# Nanobody variants against the transcriptional regulator MraZ

Target, bacterial MraZ: MFLGEYHTKFTGQGRIILPKKFRFELSGGKELILSRGFEGCIWGFSIEKWKNEAEKQLEITATEEKARNLRRYLFSAAESVVLDDQGRFIISKLLLDYAQLKGEVVIVGAGDHFEIWDPLKWQKLISELMI

Starting nanobody: QVQLVESGGGLVQAGGSLRLSCAASGFTEGIPRMAWFRRAPGKEREFVAAITVGDGKLFYTDSVKGRFTISRDHAKNTVSLQMNSLRPEDTAVYYCAALALDVSRARYEPYWGQGTRVTVSA

The two are predicted to dock like this:
Amino acid sequence: MFLGEYHTKFTGQGRIILPKKFRFELSGGKELILSRGFEGCIWGFSIEKWKNEAEKQLEITATEEKARNLRRYLFSAAESVVLDDQGRFIISKLLLDYAQLKGEVVIVGAGDHFEIWDPLKWQKLISELMI
Amino acid sequence: QVQLVESGGGLVQAGGSLRLSCAASGFTEGIPRMAWFRRAPGKEREFVAAITVGDGKLFYTDSVKGRFTISRDHAKNTVSLQMNSLRPEDTAVYYCAALALDVSRARYEPYWGQGTRVTVSA
């Protein structure tokens, strides 16, 4: 499972390091799937977890509007990225713009996936939840 | 199920010190941070300090910087708040809080302890 909260920064154009503990969850794999998350974050999955999520979504009846919209949302922006030897990956301009990511980011474990947040957006969400 | 239990509150003279502790129990996956909040009489609950579980980053409200220290004992799943140079303005009920993963909703939810009273006499 992906667990914990990690603050890091870009080391180049859209390049950041995946936390060491999250790299362990890849079981030696180097590939991630990134997609749009809710509330303006990026969702990240291992290949295994992405296949499980994709199978769930493909089994949902496409006649329900909510199910069709969720499938479009998740799959239309999904992209494969590969970790380099230092555990870094590049986030596309599409996802950087969607999440409004700048110099600093927060990477948060959400169990079966992880999330990448702008630090100010993450802090705002926390503040709204912890009232 | 997460339970948060605070301890260490009490009456202390201005300039004195107290150490608050919070024990988290129940199995919870994905607690990204633990925090202390406080509520002074007649006021809204306000943030005091937080520590992230992953990388141990520390956050403090300005009025306590340099006087309060938050720390976490990973082995005991306990967070502490060392409060030094206490002032009457620090008088409040102090609440331990955790942002924890609700697996059924696939999102983080806030959890709160019952609070521990700190009274700082002039």

The site combined the target's N-terminal strand (Glu5 to His7), a strand and loop around Val108 and Ala110, and a largely hydrophobic C-terminal stretch (Trp122 to Ile131). The starting binder met the first with CDR1 and CDR2 and the other two mainly with CDR3, while its framework reached target Met130 and Ile131.

All structures and binding effects here came from computation rather than measurement. Numbering is sequential along each chain and follows no antibody scheme. Each candidate was built on and compared with the parent sequence, meaning the best design up to that point.

## CDR3 and the target's central surface

A106R replaced binder Ala106, which had no steady contact with the target. With this change, the binder likely ranked above the parent sequence, and Arg106 was carried forward. It formed salt bridges with target Glu53 and Asp112. Reaching this acidic pair apparently outweighed any repulsion from nearby target Lys56.

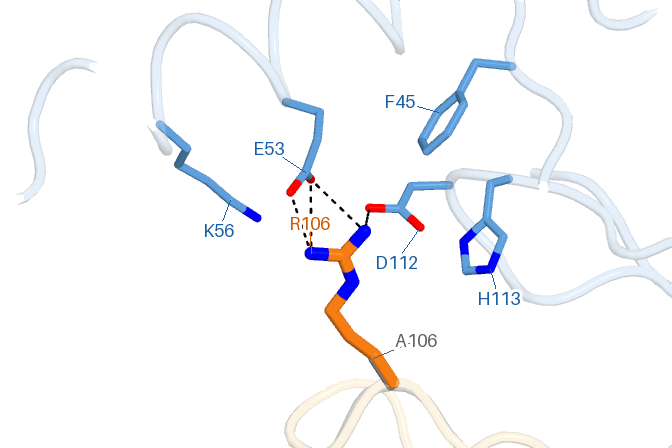
A106R, with the old side chain in gray, the new one in orange, and target residues including Glu53, Lys56 and Asp112 in blue. Here and below, any dashes link polar atoms that lie close in one sampled model; the discussion ignores those that don't recur across predictions.

Y108M replaced binder Tyr108, which rested against target Val108 and Trp122. The computed verdict was detrimental. Methionine only grazed target Leu129, and a new hydrogen bond from binder Arg33 to target Gln123 did not make up the difference. A flexible chain probably covered this surface less well than a broad ring.

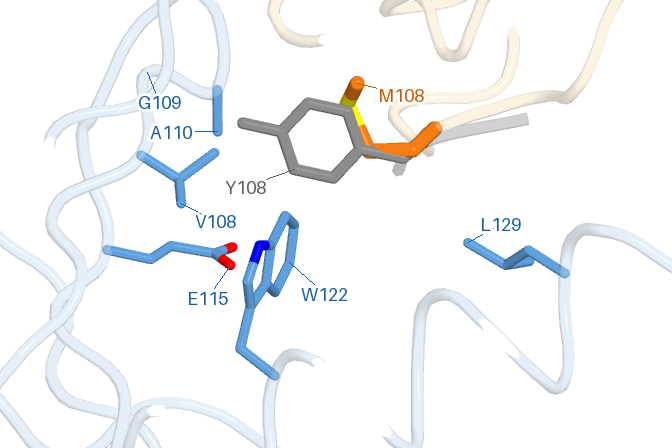
Y108M beside target Val108, Glu115, Trp122 and Leu129.

## CDR1, CDR2 and the N-terminal strand

R33V removed binder Arg33, which formed a salt bridge with target Glu5 and lay against Ile126. The prediction amounted to a large loss for binding, and the binder could not be placed reliably. Short, neutral valine presumably could neither pair with the acid nor reach the C-terminal helix.

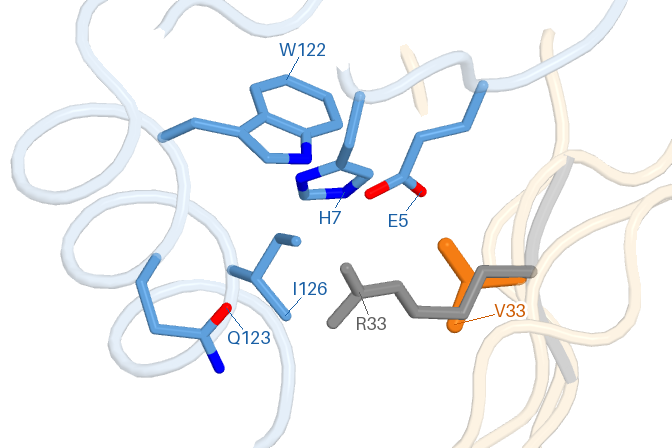
R33V laid onto the parent's pose, with target Glu5, Gln123 and Ile126.

T52Y+D55G altered two CDR2 residues. Binder Thr52 touched target Glu5, while binder Asp55 made backbone hydrogen bonds with target Glu5 and His7 and leaned on Tyr6. Predicted engagement of the target waned sharply, and no dependable pose emerged. Glycine may have loosened the strand pairing, or tyrosine may have crowded it, but neither change was tested alone.

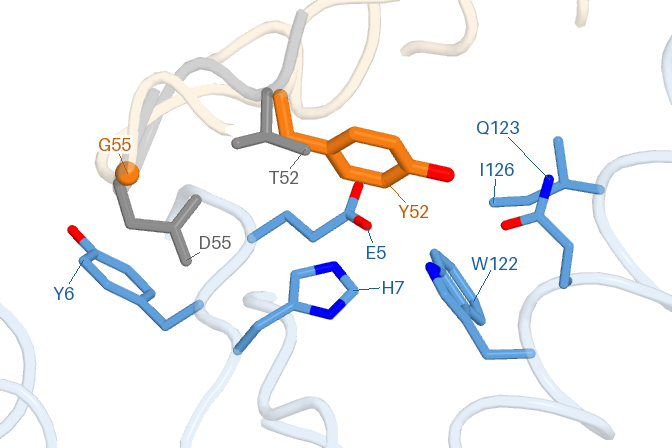
T52Y+D55G laid onto the parent's pose, with target Glu5, Tyr6 and His7.

K57Q changed binder Lys57, which lay against target His7. With glutamine there, the binder likely ranked below the parent sequence. Gln57 kept the contact and added a hydrogen bond to His7, and binder Arg33 gained one to target Gln123. These contacts did not explain the decline.

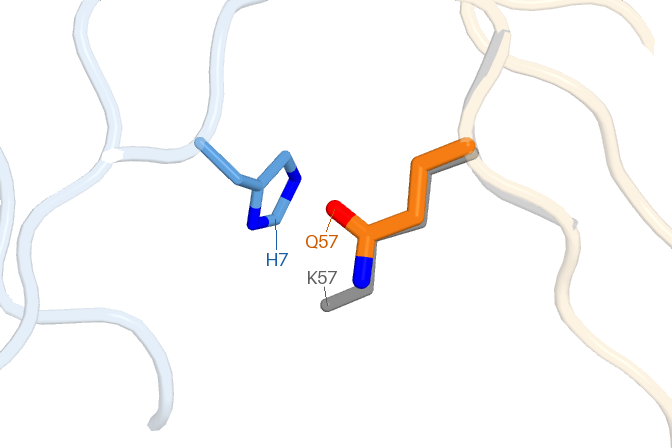
K57Q beside target His7.

## CDR1 and the N-terminal tip

E29Y+P32L replaced binder Glu29, which touched target Met1, and binder Pro32, which only brushed target Gly4 and Glu5. The modelled verdict was strongly beneficial, and both changes entered the parent sequence. Tyr29 stayed on Met1, while Leu32 settled against target Gly4, Val108 and Trp122. Leucine plausibly filled a hydrophobic gap, although this candidate could not separate the two changes.

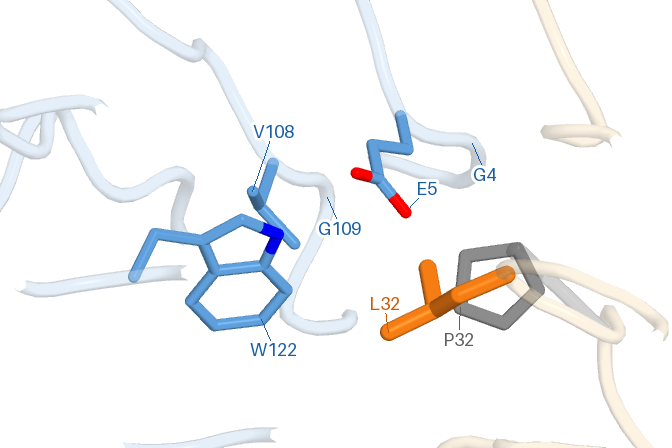
P32L among target Gly4, Val108 and Trp122.

Y29G removed the binder ring resting on target Met1. In the prediction, this was essentially a non-event for binding, and the parent kept Tyr29. Gly29 made only glancing contact with target Leu3, which suggested that the contact with Met1 had contributed little.

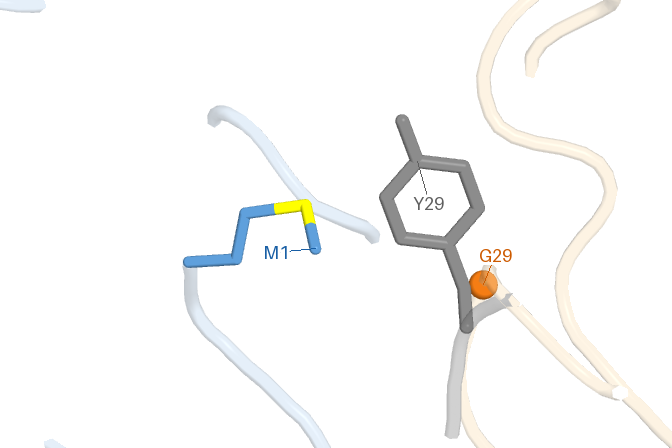
Y29G near target Met1.

Y29A trimmed the same tyrosine on target Met1 to a methyl group. Computed engagement persisted about unchanged, and the change was not adopted. Ala29 had no steady contact, while binder Leu99 gained one with target Leu129. The ring again seemed dispensable, so the earlier paired gain probably came from Leu32, from removing Glu29, or from both.

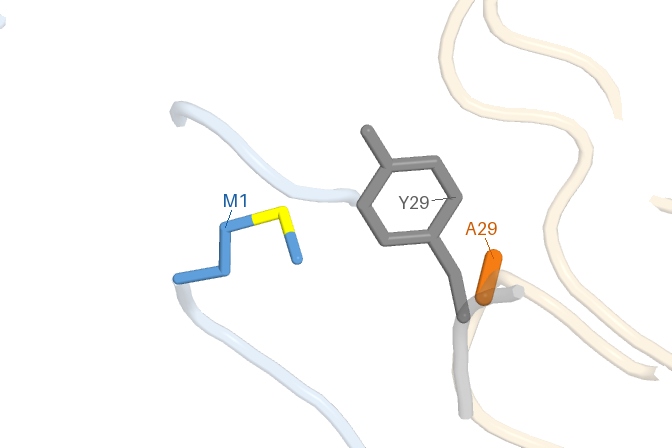
Y29A near target Met1.

Y29W offered target Met1 a larger ring than that of binder Tyr29. With it, the binder likely ranked below the parent sequence. Trp29 still lay on Met1, and binder Val103 now touched that residue too. The contacts gave no clear reason, though tryptophan's bulk may have been awkward to accommodate.

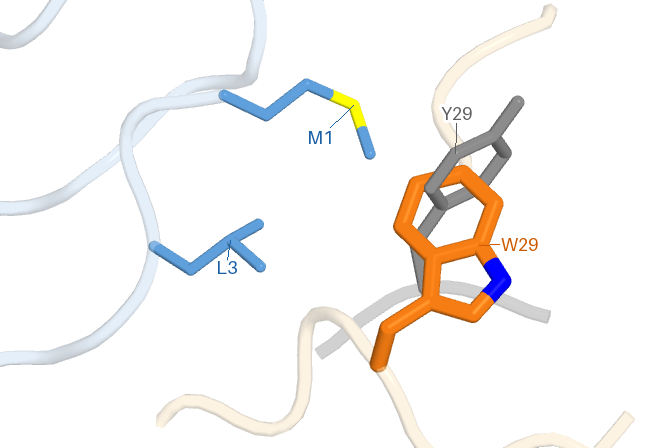
Y29W near target Met1 and Leu3.

## Polar and aromatic contacts across the loops

V53A+D55Y changed two binder CDR2 residues whose backbones hydrogen-bonded to that of target Glu5. Asp55 also contacted target Tyr6 and His7. The predicted verdict was strongly detrimental. The binder took a different pose, with Ala53 skimming target Leu3, Gly4 and Gly109 and Tyr55 finding no steady partner. Losing the strand pairing was the likely cause, and either change could have triggered it.

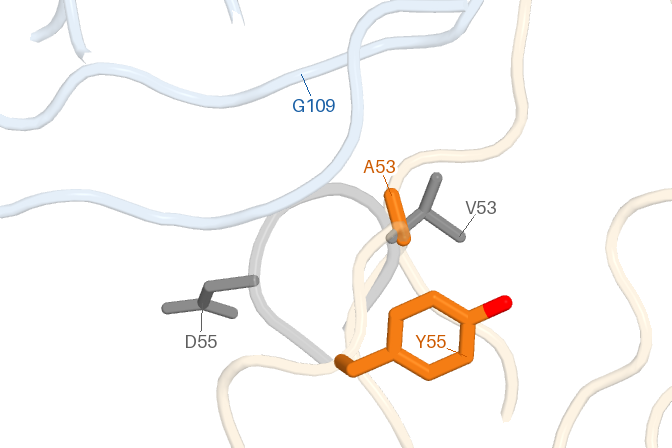
V53A+D55Y near target Gly109, with the old binder laid onto the new pose.

R106D reversed the charge of binder Arg106, the partner of target Glu53 and Asp112. This read as a large loss for predicted binding. Asp106 made no steady contact and the pose shifted, separating binder Leu101 from target Ala110 and binder Tyr108 from its packing against target Glu115 and Trp122. Repulsion between acids probably displaced CDR3.

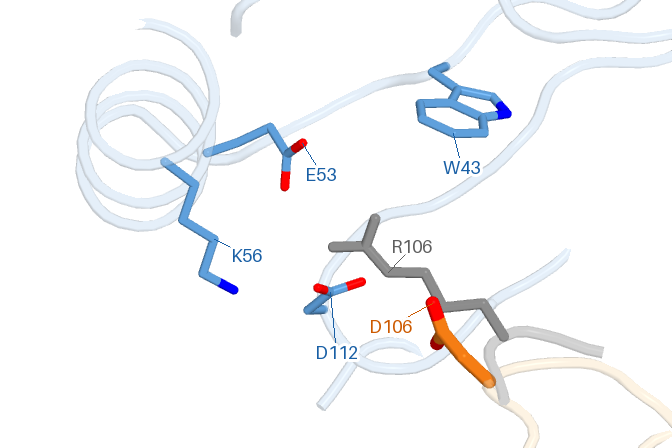
R106D with target Trp43, Glu53, Lys56 and Asp112.

R33F+Y108L replaced binder Arg33, which held target Glu5 and Ile126, and binder Tyr108, which lay on target Trp122 and hydrogen-bonded to Glu115. Modelled engagement fell steeply, leaving no trustworthy pose. Neither new side chain could supply the old polar interaction. The result agreed with earlier losses at both positions without showing each one's share.

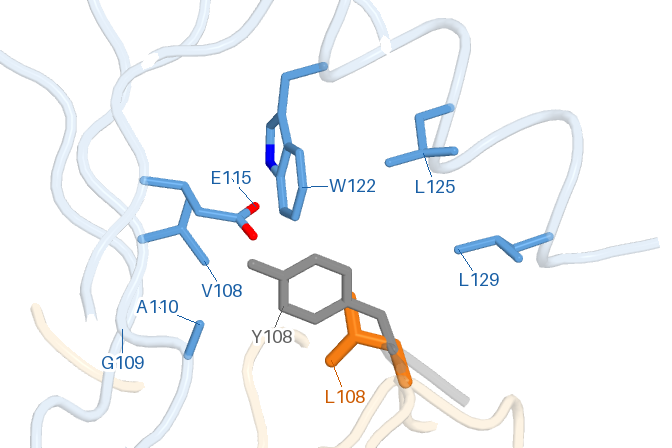
Y108L laid onto the parent's pose, with target Val108, Glu115 and Trp122.

Y29F+F59A changed binder Tyr29, on target Met1, and binder Phe59, a CDR2 residue in faint contact with target His7. With both changes, the binder likely ranked far below the parent sequence, and its placement was uncertain. The contacts did not account for this. Since position 29 had tolerated losing its whole ring, one untested explanation was that Phe59 supported the shape of CDR2.

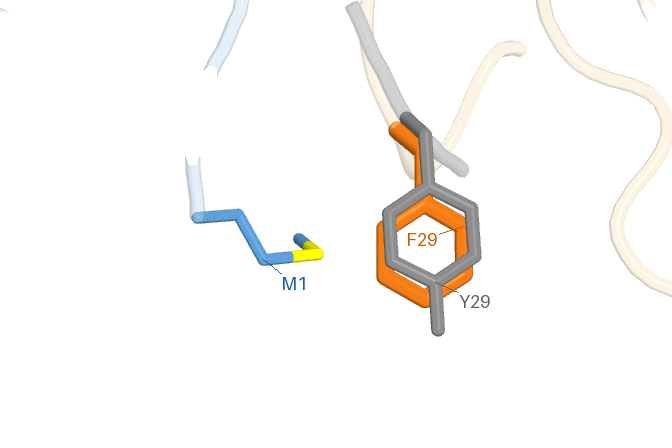
Y29F laid onto the parent's pose, near target Met1.

## CDR3 and the C-terminal helix

L101I+P110S replaced binder Leu101, which touched target Ala110, and binder Pro110, which sat on target Leu129 and Met130. The computed verdict was beneficial, and both changes were kept. Ile101 retained its contact, while Ser110 stayed on Met130 and hydrogen-bonded to the Leu129 backbone. Binder Leu99, Val103 and Arg106 gained contacts with target Leu129, Gly111 and His113, respectively. Together the changes may have let CDR3 settle closer.

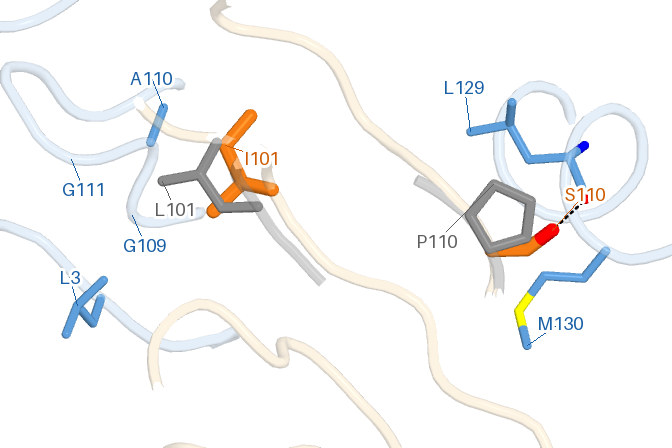
L101I+P110S with target Ala110, Gly111, Leu129 and Met130.

G54H+L99W enlarged binder Gly54, which lightly touched target Gly4, Glu5 and Tyr6, and binder Leu99, which nestled among target Trp122, Ile126, Leu129 and Met130. The expected result was a large loss for binding, and no convincing pose was found. Either bulky ring could have overfilled a tight space.

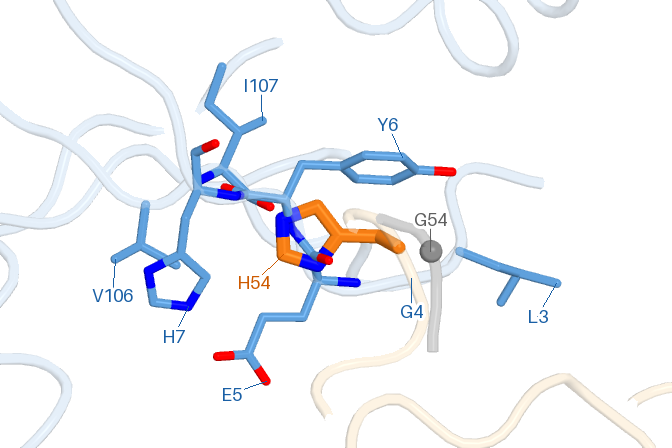
G54H laid onto the parent's pose, with target Gly4, Glu5 and Tyr6.

Y29N+Y108T removed two binder tyrosines. Tyr29 touched target Met1, while Tyr108 covered target Val108, Trp122 and Leu125 and hydrogen-bonded to Glu115. Predicted engagement waned greatly. Asn29 still met Met1, but Thr108 reached only target Leu129. Binder Leu99, Arg106 and Trp112 also lost contact with target Trp122, His113 and Ile131, respectively. The earlier single changes pointed to position 108 as the likelier cause, though this pair did not isolate it.

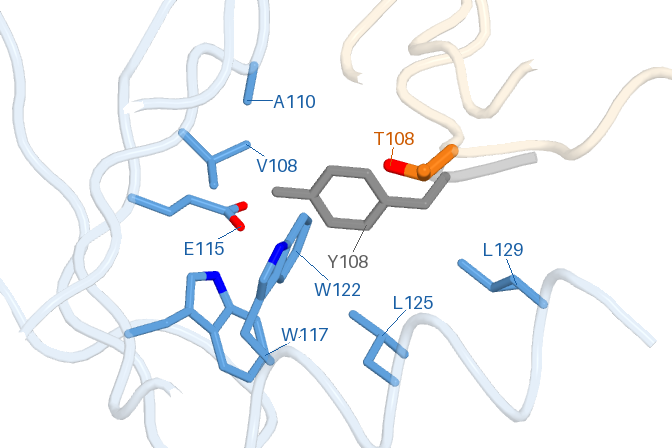
Y108T with target Val108, Glu115, Trp122, Leu125 and Leu129.

## The whole interface

The best design carried E29Y+P32L+L101I+A106R+P110S. It was predicted to bind far better than the start, with a confidently modelled interface.

Its sequence: QVQLVESGGGLVQAGGSLRLSCAASGFTYGILRMAWFRRAPGKEREFVAAITVGDGKLFYTDSVKGRFTISRDHAKNTVSLQMNSLRPEDTAVYYCAALAIDVSRRRYESYWGQGTRVTVSA

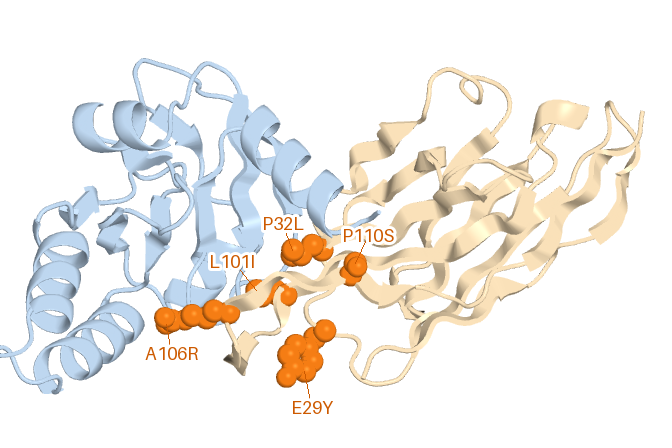
The whole final complex, with the target in pale blue, the binder in pale orange, and side chains that differ from the start as orange spheres.

The predictions favored arginines at binder positions 33 and 106, the first facing target Glu5 and the second Glu53 and Asp112. Around target Trp122, they favored binder Tyr108, with its broad ring and its hydrogen bond to target Glu115, alongside medium-sized hydrophobic residues at binder positions 32 and 99. They also favored an unchanged CDR2, with Val53 and Asp55 paired to the target's N-terminal strand, and the combination of Ile101 and Ser110 in CDR3. Of these positions, only 33, 106 and 108 were changed singly.

The predictions disfavored an acid at binder position 106, nonaromatic residues at 108, hydrophobic replacements for Arg33, glutamine at 57, and added bulk at 54 and 99 together. Binder position 29 accepted glycine or alanine about as well as tyrosine, but fared worse with tryptophan.